# The interface between a nanobody and a bacterial thioesterase

The target is a bacterial thioesterase: MSYADTDPAGILYYATWFPRMEALQTEWLLLNGFRQDTLLERFGWWTVSRATHCDYLQAARLFEEITIELRVGEIGNCSVRFDFQMWRRSDQTLVATASNWLVTVSPDQKAIRLPEVFLTFLESGAAQ

The starting nanobody, numbered sequentially along its chain, is: QVQLVESGGGLVQAGGSLRLSCAASGFTVSNNLMGWYRQAPGKQRELVAAINAFGNIDYGDSVKGRFTISRGNAKNTVYLQMNSLSVEDTAVYYCARSNLFVIDLPFRLEFDYWGQGTQVTVSS

The two are predicted to dock like this:
């Protein structure tokens, strides 16, 4: 974590959540057969981020241990929302929530309906 | 349709061992945080063991060092190896699934599917 990750009061700069969320999401997809840099070669499609939203509920300070939890949220026709919760480990406080929308795209860079192999994976992980 | 089916329970003498299995269908075990819980008569359900998608494991204090959680991804199954059993281990054992993904195990465990349970009885 760099100095740019906090403001002068030692509070974690809110933009530092995005790289950590992206890393967790990428790792999860990799573990489940969807390595992001091989999608086009293996499947003929890939994913792009369409939008990201984050709600900051409480400040997080430098050196606080934060657990980031990921789950599958809403599954659309061409997209999926991944939902994140950021918890402070010391007192079990929810300090932030976030969502990231991924869209599946063709080589022509047009949105496509979620491919069956990906949809099946997402549905197995989604909350009922 | 998500299903969890526990097996391998039964009667065992104190000091003995037992291996529980939890066969999963409708989802991939390696994609999910999986857990074993137990409930003795008149007591609250308690965590026995949990394993996340990264292979990180947590055990309840009373079973640490005696029990081992593992998974067989080819069989889509979660296992609980129970050694050095005592009468205090007598309970119904439940397999559970969570859709949470986290590098470390979450301090709060949230499970959205539960099996029907398998009885383990340890005689003195």
């Amino acid at each position: 974590m760099s100095y740019a990750d906090t403001d002068p009061a030692g509070i974690l700069y809110y933009a530092t959540w995005f790289p950590r969320m992206e890393a967790l999401q990428t790792e999860w997809l990799l573990l489940n057969g969807f390595r992001q840099d091989t999608l086009l070669e293996r499947f003929g499609w890939w994913t792009v981020s369409r939008a990201t939203h984050c709600d900051y509920l409480q400040a997080a300070r430098l050196f606080e241990e934060i657990t980031i939890e990921l789950r599958v949220g809403e599954i659309g026709n061409c997209s999926v929302r991944f939902d994140f919760q950021m918890w402070r480990r010391s007192d079990q406080t929810l300090v932030a929530t976030a969502s990231n929308w991924l869209v599946t795209v063709s080589p022509d860079q047009k949105a496509i309906r979620l491919p069956e192999v990906f949809l099946t994976f997402l549905e197995s992980g989604a909350a009922q | 349709q998500v299903q969890l089916v526990e097996s391998g329970g039964g009667l065992v003498q104190a000091g003995g061992s037992l291996r529980l299995s939890c066969a999963a269908s409708g989802f991939t075990v390696s994609n999910n945080l999986m857990g074993w819980y137990r409930q003795a008569p008149g007591k609250q359900r308690e965590l026995v063991a949990a394993i996340n998608a990264f292979g990180n494991i947590d055990y309840g204090d009373s079973v640490k060092g005696r029990f081992t959680i593992s998974r067989g991804n080819a069989k889509n199954t979660v296992y609980l190896q129970m050694n050095s059993l005592s009468v205090e281990d007598t309970a119904v054992y439940y397999c559970a699934r969570s859709n949470l993904f986290v590098i470390d195990l979450p301090f709060r465990l949230e499970f959205d599917y539960w099996g029907q349970g398998t009885q383990v009885t340890v005689s003195s």

All structures and effects on binding described here are computational predictions rather than measurements.

## CDR3 and the target strands

The first candidate carries V102→T/R108→H in the nanobody's CDR3 loop and is computed to be favorable. The starting nanobody cannot be placed reliably on the target, but this one can. Its T102 hydrogen-bonds to the backbone of target I68 and rests against target E69, while its H108 meets target W87. Threonine adds a hydroxyl to a valine-like shape, which may help fix the loop against the strand, although neither change is tested alone. This candidate becomes the parent sequence, on which changes are made until a better one replaces it.

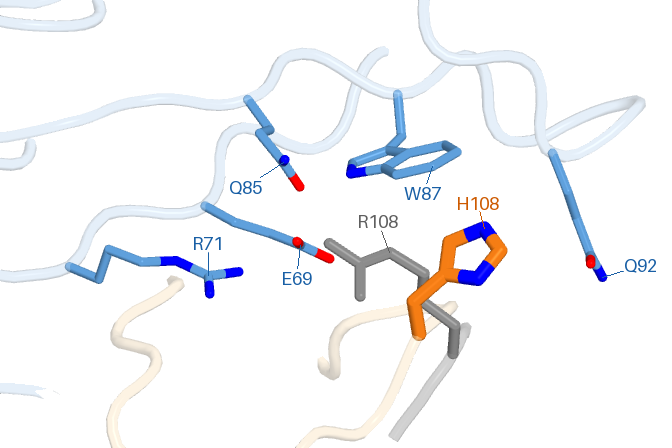
R108→H near target E69, R71 and W87, with the old side chain in gray, the new one in orange and target residues in blue. The close-ups each come from a single predicted structure, whose polar contacts are dashed; only those that persist from model to model count as bonds in the text.

With P106→S/L109→I, the modelled interface deteriorates sharply, and no reliable pose remains. In the parent sequence, binder P106 lies against target E69, whereas binder L109 has no lasting partner. Proline restricts the backbone, so serine may leave the loop too flexible.

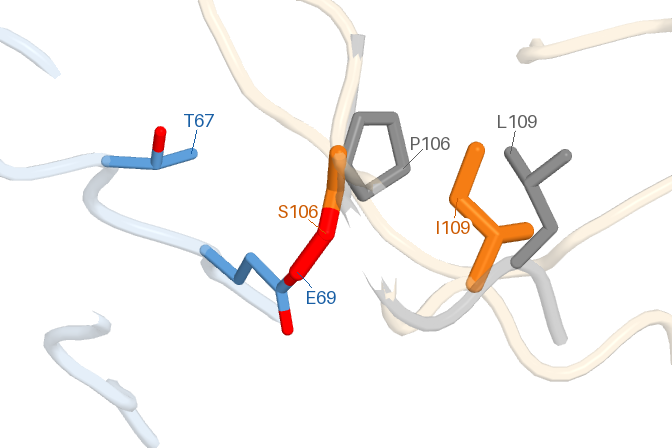
P106→S/L109→I with target T67 and E69.

F101→M/F107→L brings a predicted loss, and the nanobody's placement becomes uncertain. In the parent sequence, F101 nestles among target L24, E27, W28, L31 and L70 and shares a main-chain hydrogen bond with L70. Binder F107 lies against target W87, R89 and Q92. Both replacements are hydrophobic, which suggests that at least one site also needs the shape of an aromatic ring.

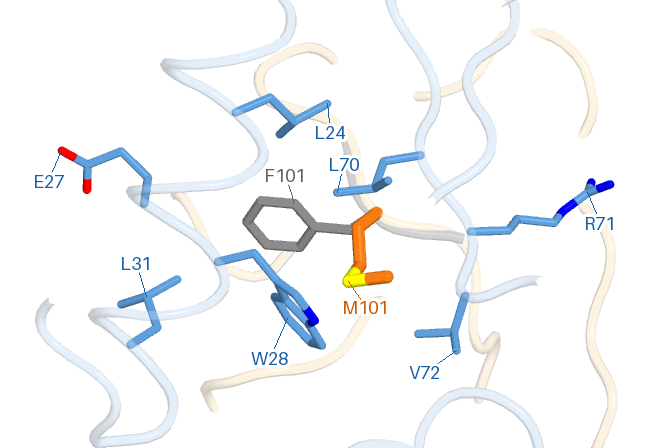
F101→M among target L24, E27, W28, L31 and L70.

The conservative pair F107→Y/E110→D is computed to be unfavorable. Binder D110 preserves the salt bridge to target R71, and binder Y107 still meets target R89 and Q92 but no longer W87. Either the added hydroxyl or the shorter acidic side chain could be responsible.

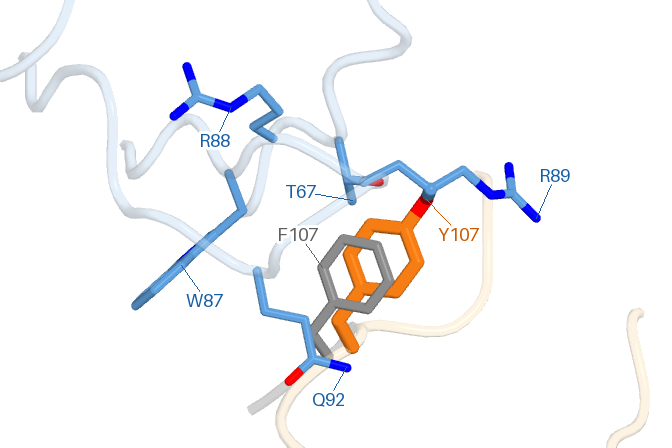
F107→Y beside target W87, R89 and Q92.

For N99→G/F107→Y, the predicted loss is large. Binder N99 previously lay against target A127, and F107 against target W87, R89 and Q92, but the candidate has no dependable pose. Since Y107 allowed a pose in the preceding candidate, glycine may be adding harm by loosening the loop.

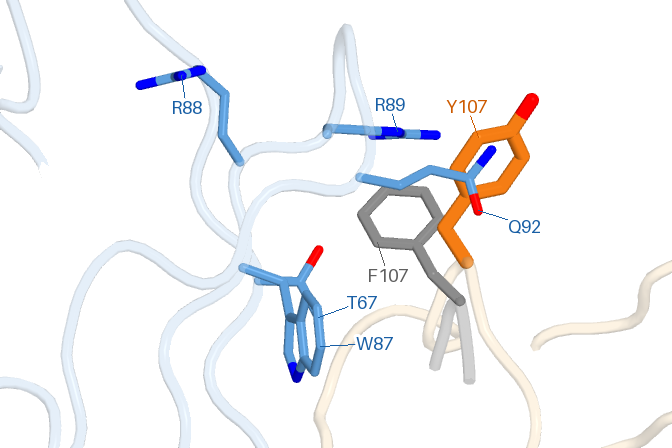
F107→Y with target T67, W87, R88, R89 and Q92.

## The flanks and tip of CDR3

D112→G/Y113→K leaves the modelled interface about as good as before, and the parent sequence is kept. Binder D112 only grazed target A126 and A127, while Y113 contacted and hydrogen-bonded to target Q128. Both new residues merely brush Q128, and binder N31 loses its hydrogen bond to target N32. These interactions appear dispensable in this background.

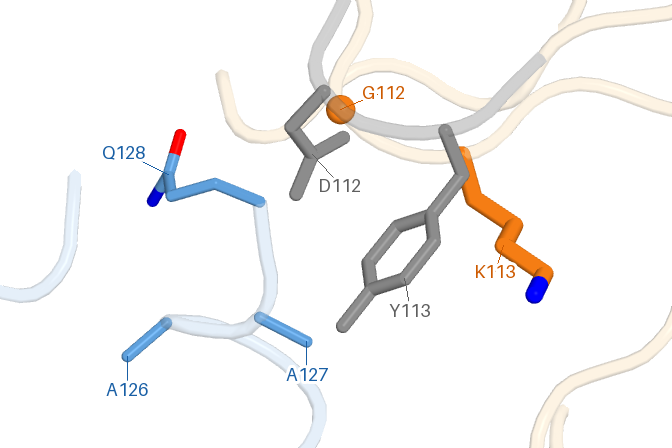
D112→G/Y113→K beside target A126, A127 and Q128.

L100→V/L109→I yields a predicted gain, and both changes enter the parent sequence. Binder L100 contacted target R71, whereas V100 meets both E69 and R71. Like the leucine before it, binder I109 has no persistent partner. Elsewhere, binder D104 gains a hydrogen bond to target T67 and the binder's D112 backbone gains one to target Q128, although F107 leaves target W87. Valine favors an extended backbone, which may suit a segment running alongside a target strand.

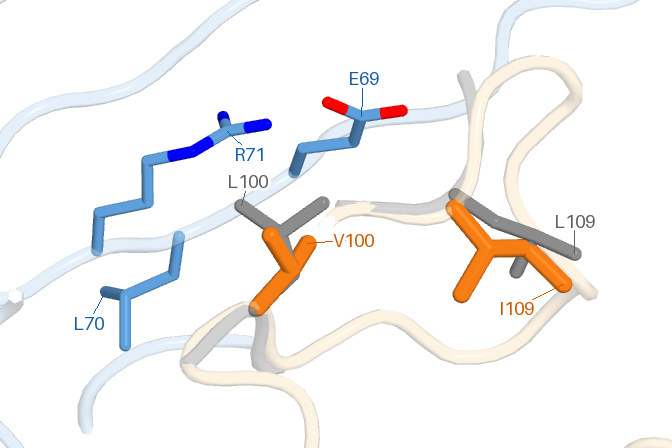
L100→V/L109→I with target E69, L70 and R71.

The modelled interface deteriorates with D104→E/F107→S. Binder D104 formed a hydrogen bond with target T67 and a salt bridge with target R89, but the longer glutamate only skims them despite its identical charge. Binder S107 keeps target Q92 and loses R89. The binder's N99, F101 and D112 also lose interactions with target A127, E27 and Q128, respectively, suggesting a disturbance along the loop.

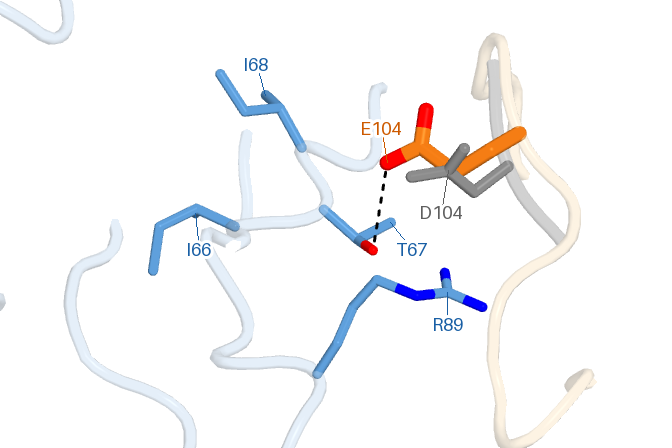
D104→E near target T67 and R89.

## CDR1, CDR3 and the target helices

N31→P/F101→W, which alters both CDR1 and CDR3, is computed to be strongly unfavorable. Binder P31 touches target L31 and N32 but lacks the hydrogen bond that asparagine made to N32. Binder W101 keeps the main-chain bond to target L70 and contact with W28 and L31, yet loses L24 and E27, perhaps because the indole is too large to sit as phenylalanine does. The hydrogen bonds from binder D104 and D112 to target T67 and Q128 also disappear.

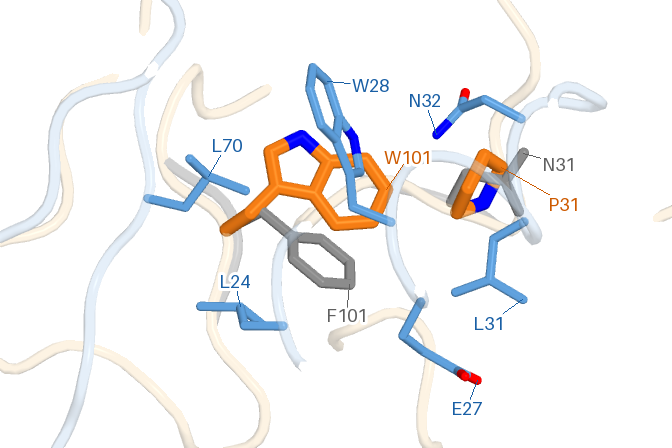
N31→P/F101→W among target L24, E27, W28, L31, N32 and L70.

With G26→F/N31→T, both in CDR1, the modelled interface improves greatly, and this candidate becomes the parent sequence. Binder T31 retains contact with target L31 and the hydrogen bond to target N32, and now also fits against N32. Binder F26, like the glycine it replaces, only grazes target S124. New contacts join binder V2 to target S124 and Q128, and binder F54 to target L31, while the backbone bond from binder D112 to target Q128 is lost. The gain may therefore reflect a broader reseating of the nanobody.

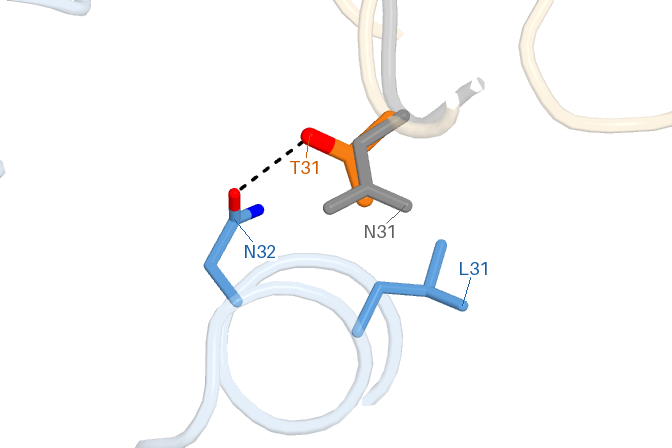
N31→T beside target L31 and N32.

F26→G/F107→P produces a predicted loss. Binder position 26 remains at the fringe of target S124, but P107 keeps only target Q92, giving up the R89 contact that phenylalanine made. Binder V2 also parts from target S124, and binder D112 no longer lies against target Q128. A flat ring may suit the arginine side chain better than proline does, though the reversion at 26 could contribute.

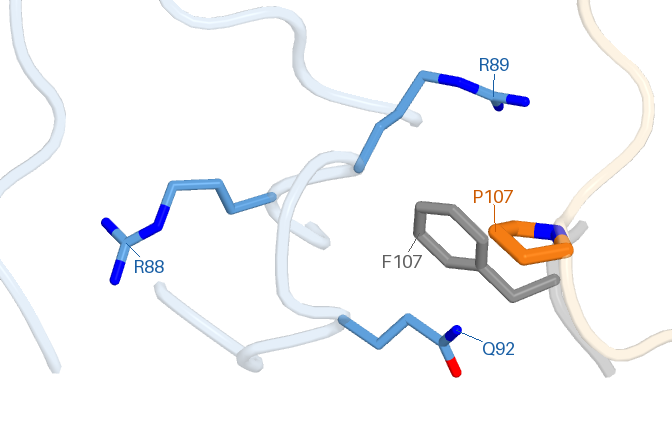
F107→P near target R88, R89 and Q92.

A large predicted loss follows I103→L/P106→K. Binder I103 rested on target L24, whereas its isomer leucine finds no stable partner. Binder position 106 trades a faint contact with target E69 for one with target R89. Binder T102 and H108 gain interactions with target E69, and H108 with target W87, but V2 and D112 lose target S124 and A127, respectively. Altered branching, removal of proline and a positive charge near an arginine are all plausible causes.

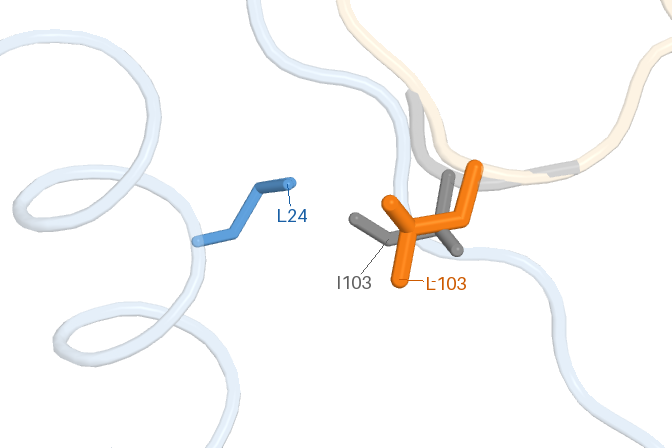
I103→L beside target L24.

## The target's C-terminus and neighboring strands

The candidate F26→G/N99→L is computed to be unfavorable. Binder L99 spans target G125, A126 and A127, where asparagine met only A127, and binder position 26 stays marginal. Other interactions appear, including a salt bridge from binder D112 to target R71. However, binder R97 loses its hydrogen bond to the target A126 backbone, and binder V2 leaves target S124 and Q128. The lost interactions may matter more than the added ones.

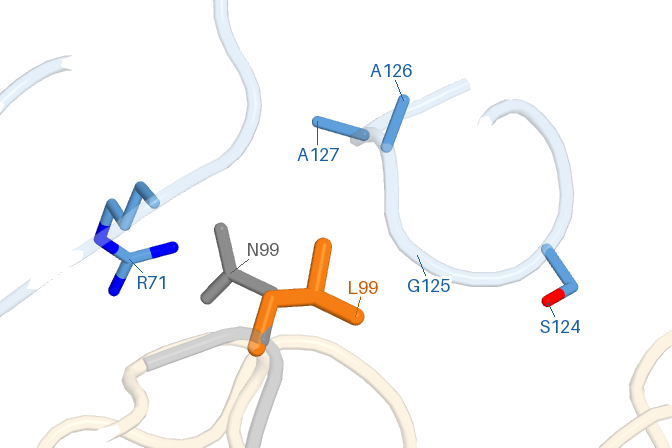
N99→L with target R71 and S124 through A127.

Under H108→G/Y113→N, the modelled interface deteriorates severely. Neither residue at binder position 108 contacts the target consistently, so any effect there is probably conformational. The smaller N113 gives up tyrosine's contact with target Q128, which binder V2 also loses. Binder N99 leaves target A127 and replaces binder R97 in bonding to the target A126 backbone. A new salt bridge between binder D112 and target R71 does not compensate.

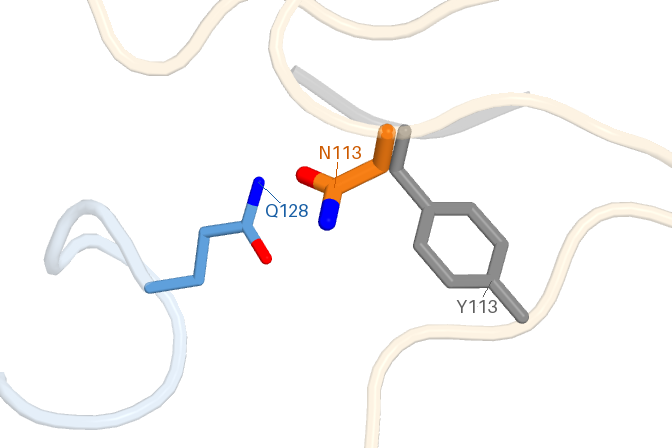
Y113→N beside target Q128.

T102→N/F107→Q gives a large predicted loss, with no trustworthy placement on the target. In the parent sequence, T102 bonds to the backbone of target I68, and F107 covers target R89 and Q92. Both replacements can form hydrogen bonds, but their amides may lack the geometry of threonine or the broad surface of phenylalanine.

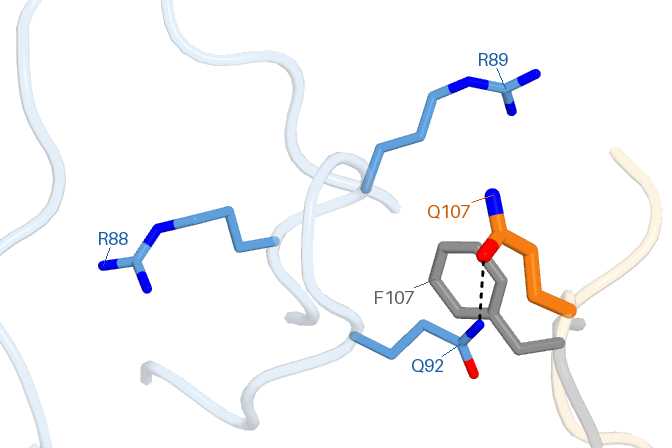
F107→Q near target R88, R89 and Q92.

Restoring two starting residues through V100→L/H108→R is computed to be highly unfavorable. Binder L100 meets target E69 and R71 just as valine does, and R108 brushes E69 where histidine had no lasting contact, so the local contacts explain little. Binder F101 and T102 gain contact with target L70 and E69, while V2 loses target S124 and Q128 and R97 loses its bond to target A126. The nanobody may have shifted away from the target's C-terminus.

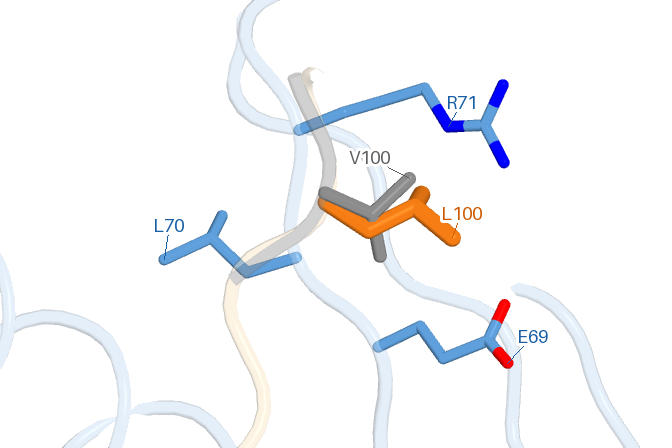
V100→L with target E69, L70 and R71.

N99→I/Y113→N results in a predicted loss. Binder I99 extends its contact from target A127 to G125 and A126, while N113 scarcely reaches target Q128, on which tyrosine rested. Despite added contact along the target strand, binder V2, R97 and D112 lose interactions with target S124, A126 and A127, respectively. As with leucine, a hydrophobic residue at 99 may rearrange the target's tail.

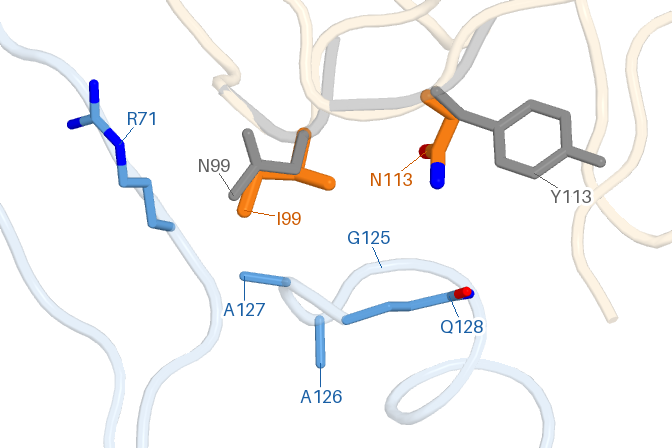
N99→I/Y113→N with target R71 and G125 through Q128.

With T102→F/E110→L, the modelled interface deteriorates greatly, and the pose is no longer well defined. Phenylalanine has no hydroxyl to offer the backbone of target I68, and leucine cannot form the salt bridge to target R71. Removing these polar interactions probably explains the result, although their shares cannot be separated.

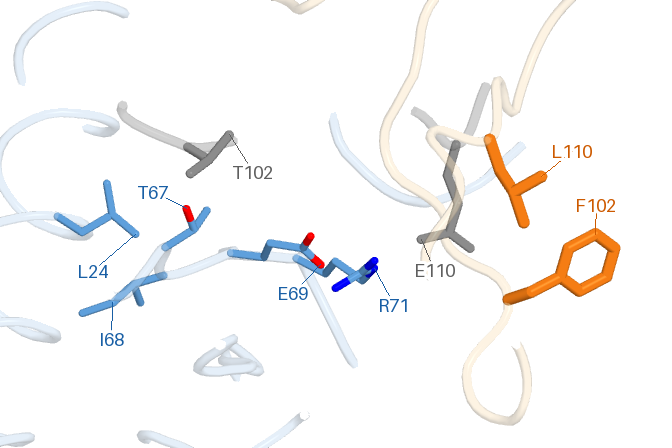
T102→F/E110→L laid onto the pose of the parent sequence, with target L24, T67, I68, E69 and R71.

## What the predictions favor at this site

The best design carries G26→F/N31→T/L100→V/V102→T/R108→H/L109→I, with a confidently modelled interface and a large predicted gain over the start. Its sequence is: QVQLVESGGGLVQAGGSLRLSCAASFFTVSTNLMGWYRQAPGKQRELVAAINAFGNIDYGDSVKGRFTISRGNAKNTVYLQMNSLSVEDTAVYYCARSNVFTIDLPFHIEFDYWGQGTQVTVSS

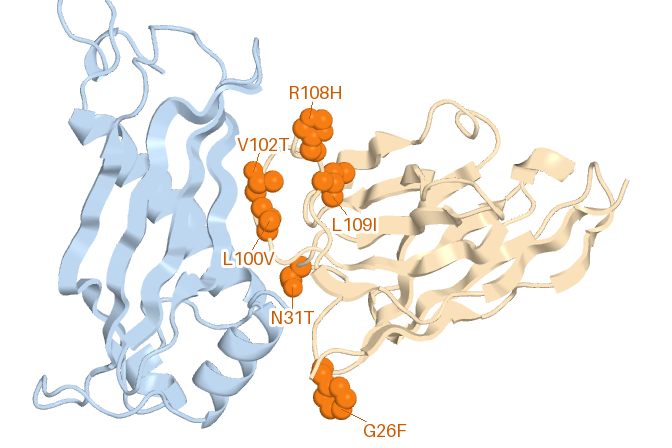
The whole final complex, with the target in pale blue, the binder in pale orange and side chains that differ from the start as orange spheres.

The predictions favor a CDR3 that runs along the target strand from I68 to R71. Binder F101 bonds to that strand's backbone and sets its ring against helical target residues L24, E27, W28 and L31. Around it, the binder does best with β-branched residues: V100 against target E69 and R71, T102 bonding to the target I68 backbone, and I103 against target L24. Acidic binder residues D104 and E110 pair with target R89 and R71, and binder F107 covers target R89 and Q92.

At the edges, the favored binder has a small hydrogen-bonding residue, T31, facing target N32, and an aromatic F54 on the same helix. Binder V2, R97 and N99 hold the target's C-terminal segment. Binder F26, H108 and I109 make little direct contact, and because every change is tested in a pair, preferences at single positions remain inferences.

The predictions discourage replacing binder F101, T102, P106 or F107, or placing glycine or a hydrophobic residue at 99. Binder positions 112 and 113 tolerate one pair of changes, although both candidates with N113 are computed to be unfavorable. Extra local contact brings no predicted gain in the candidates where binder V2 or R97 loses its hold on the target's C-terminal segment.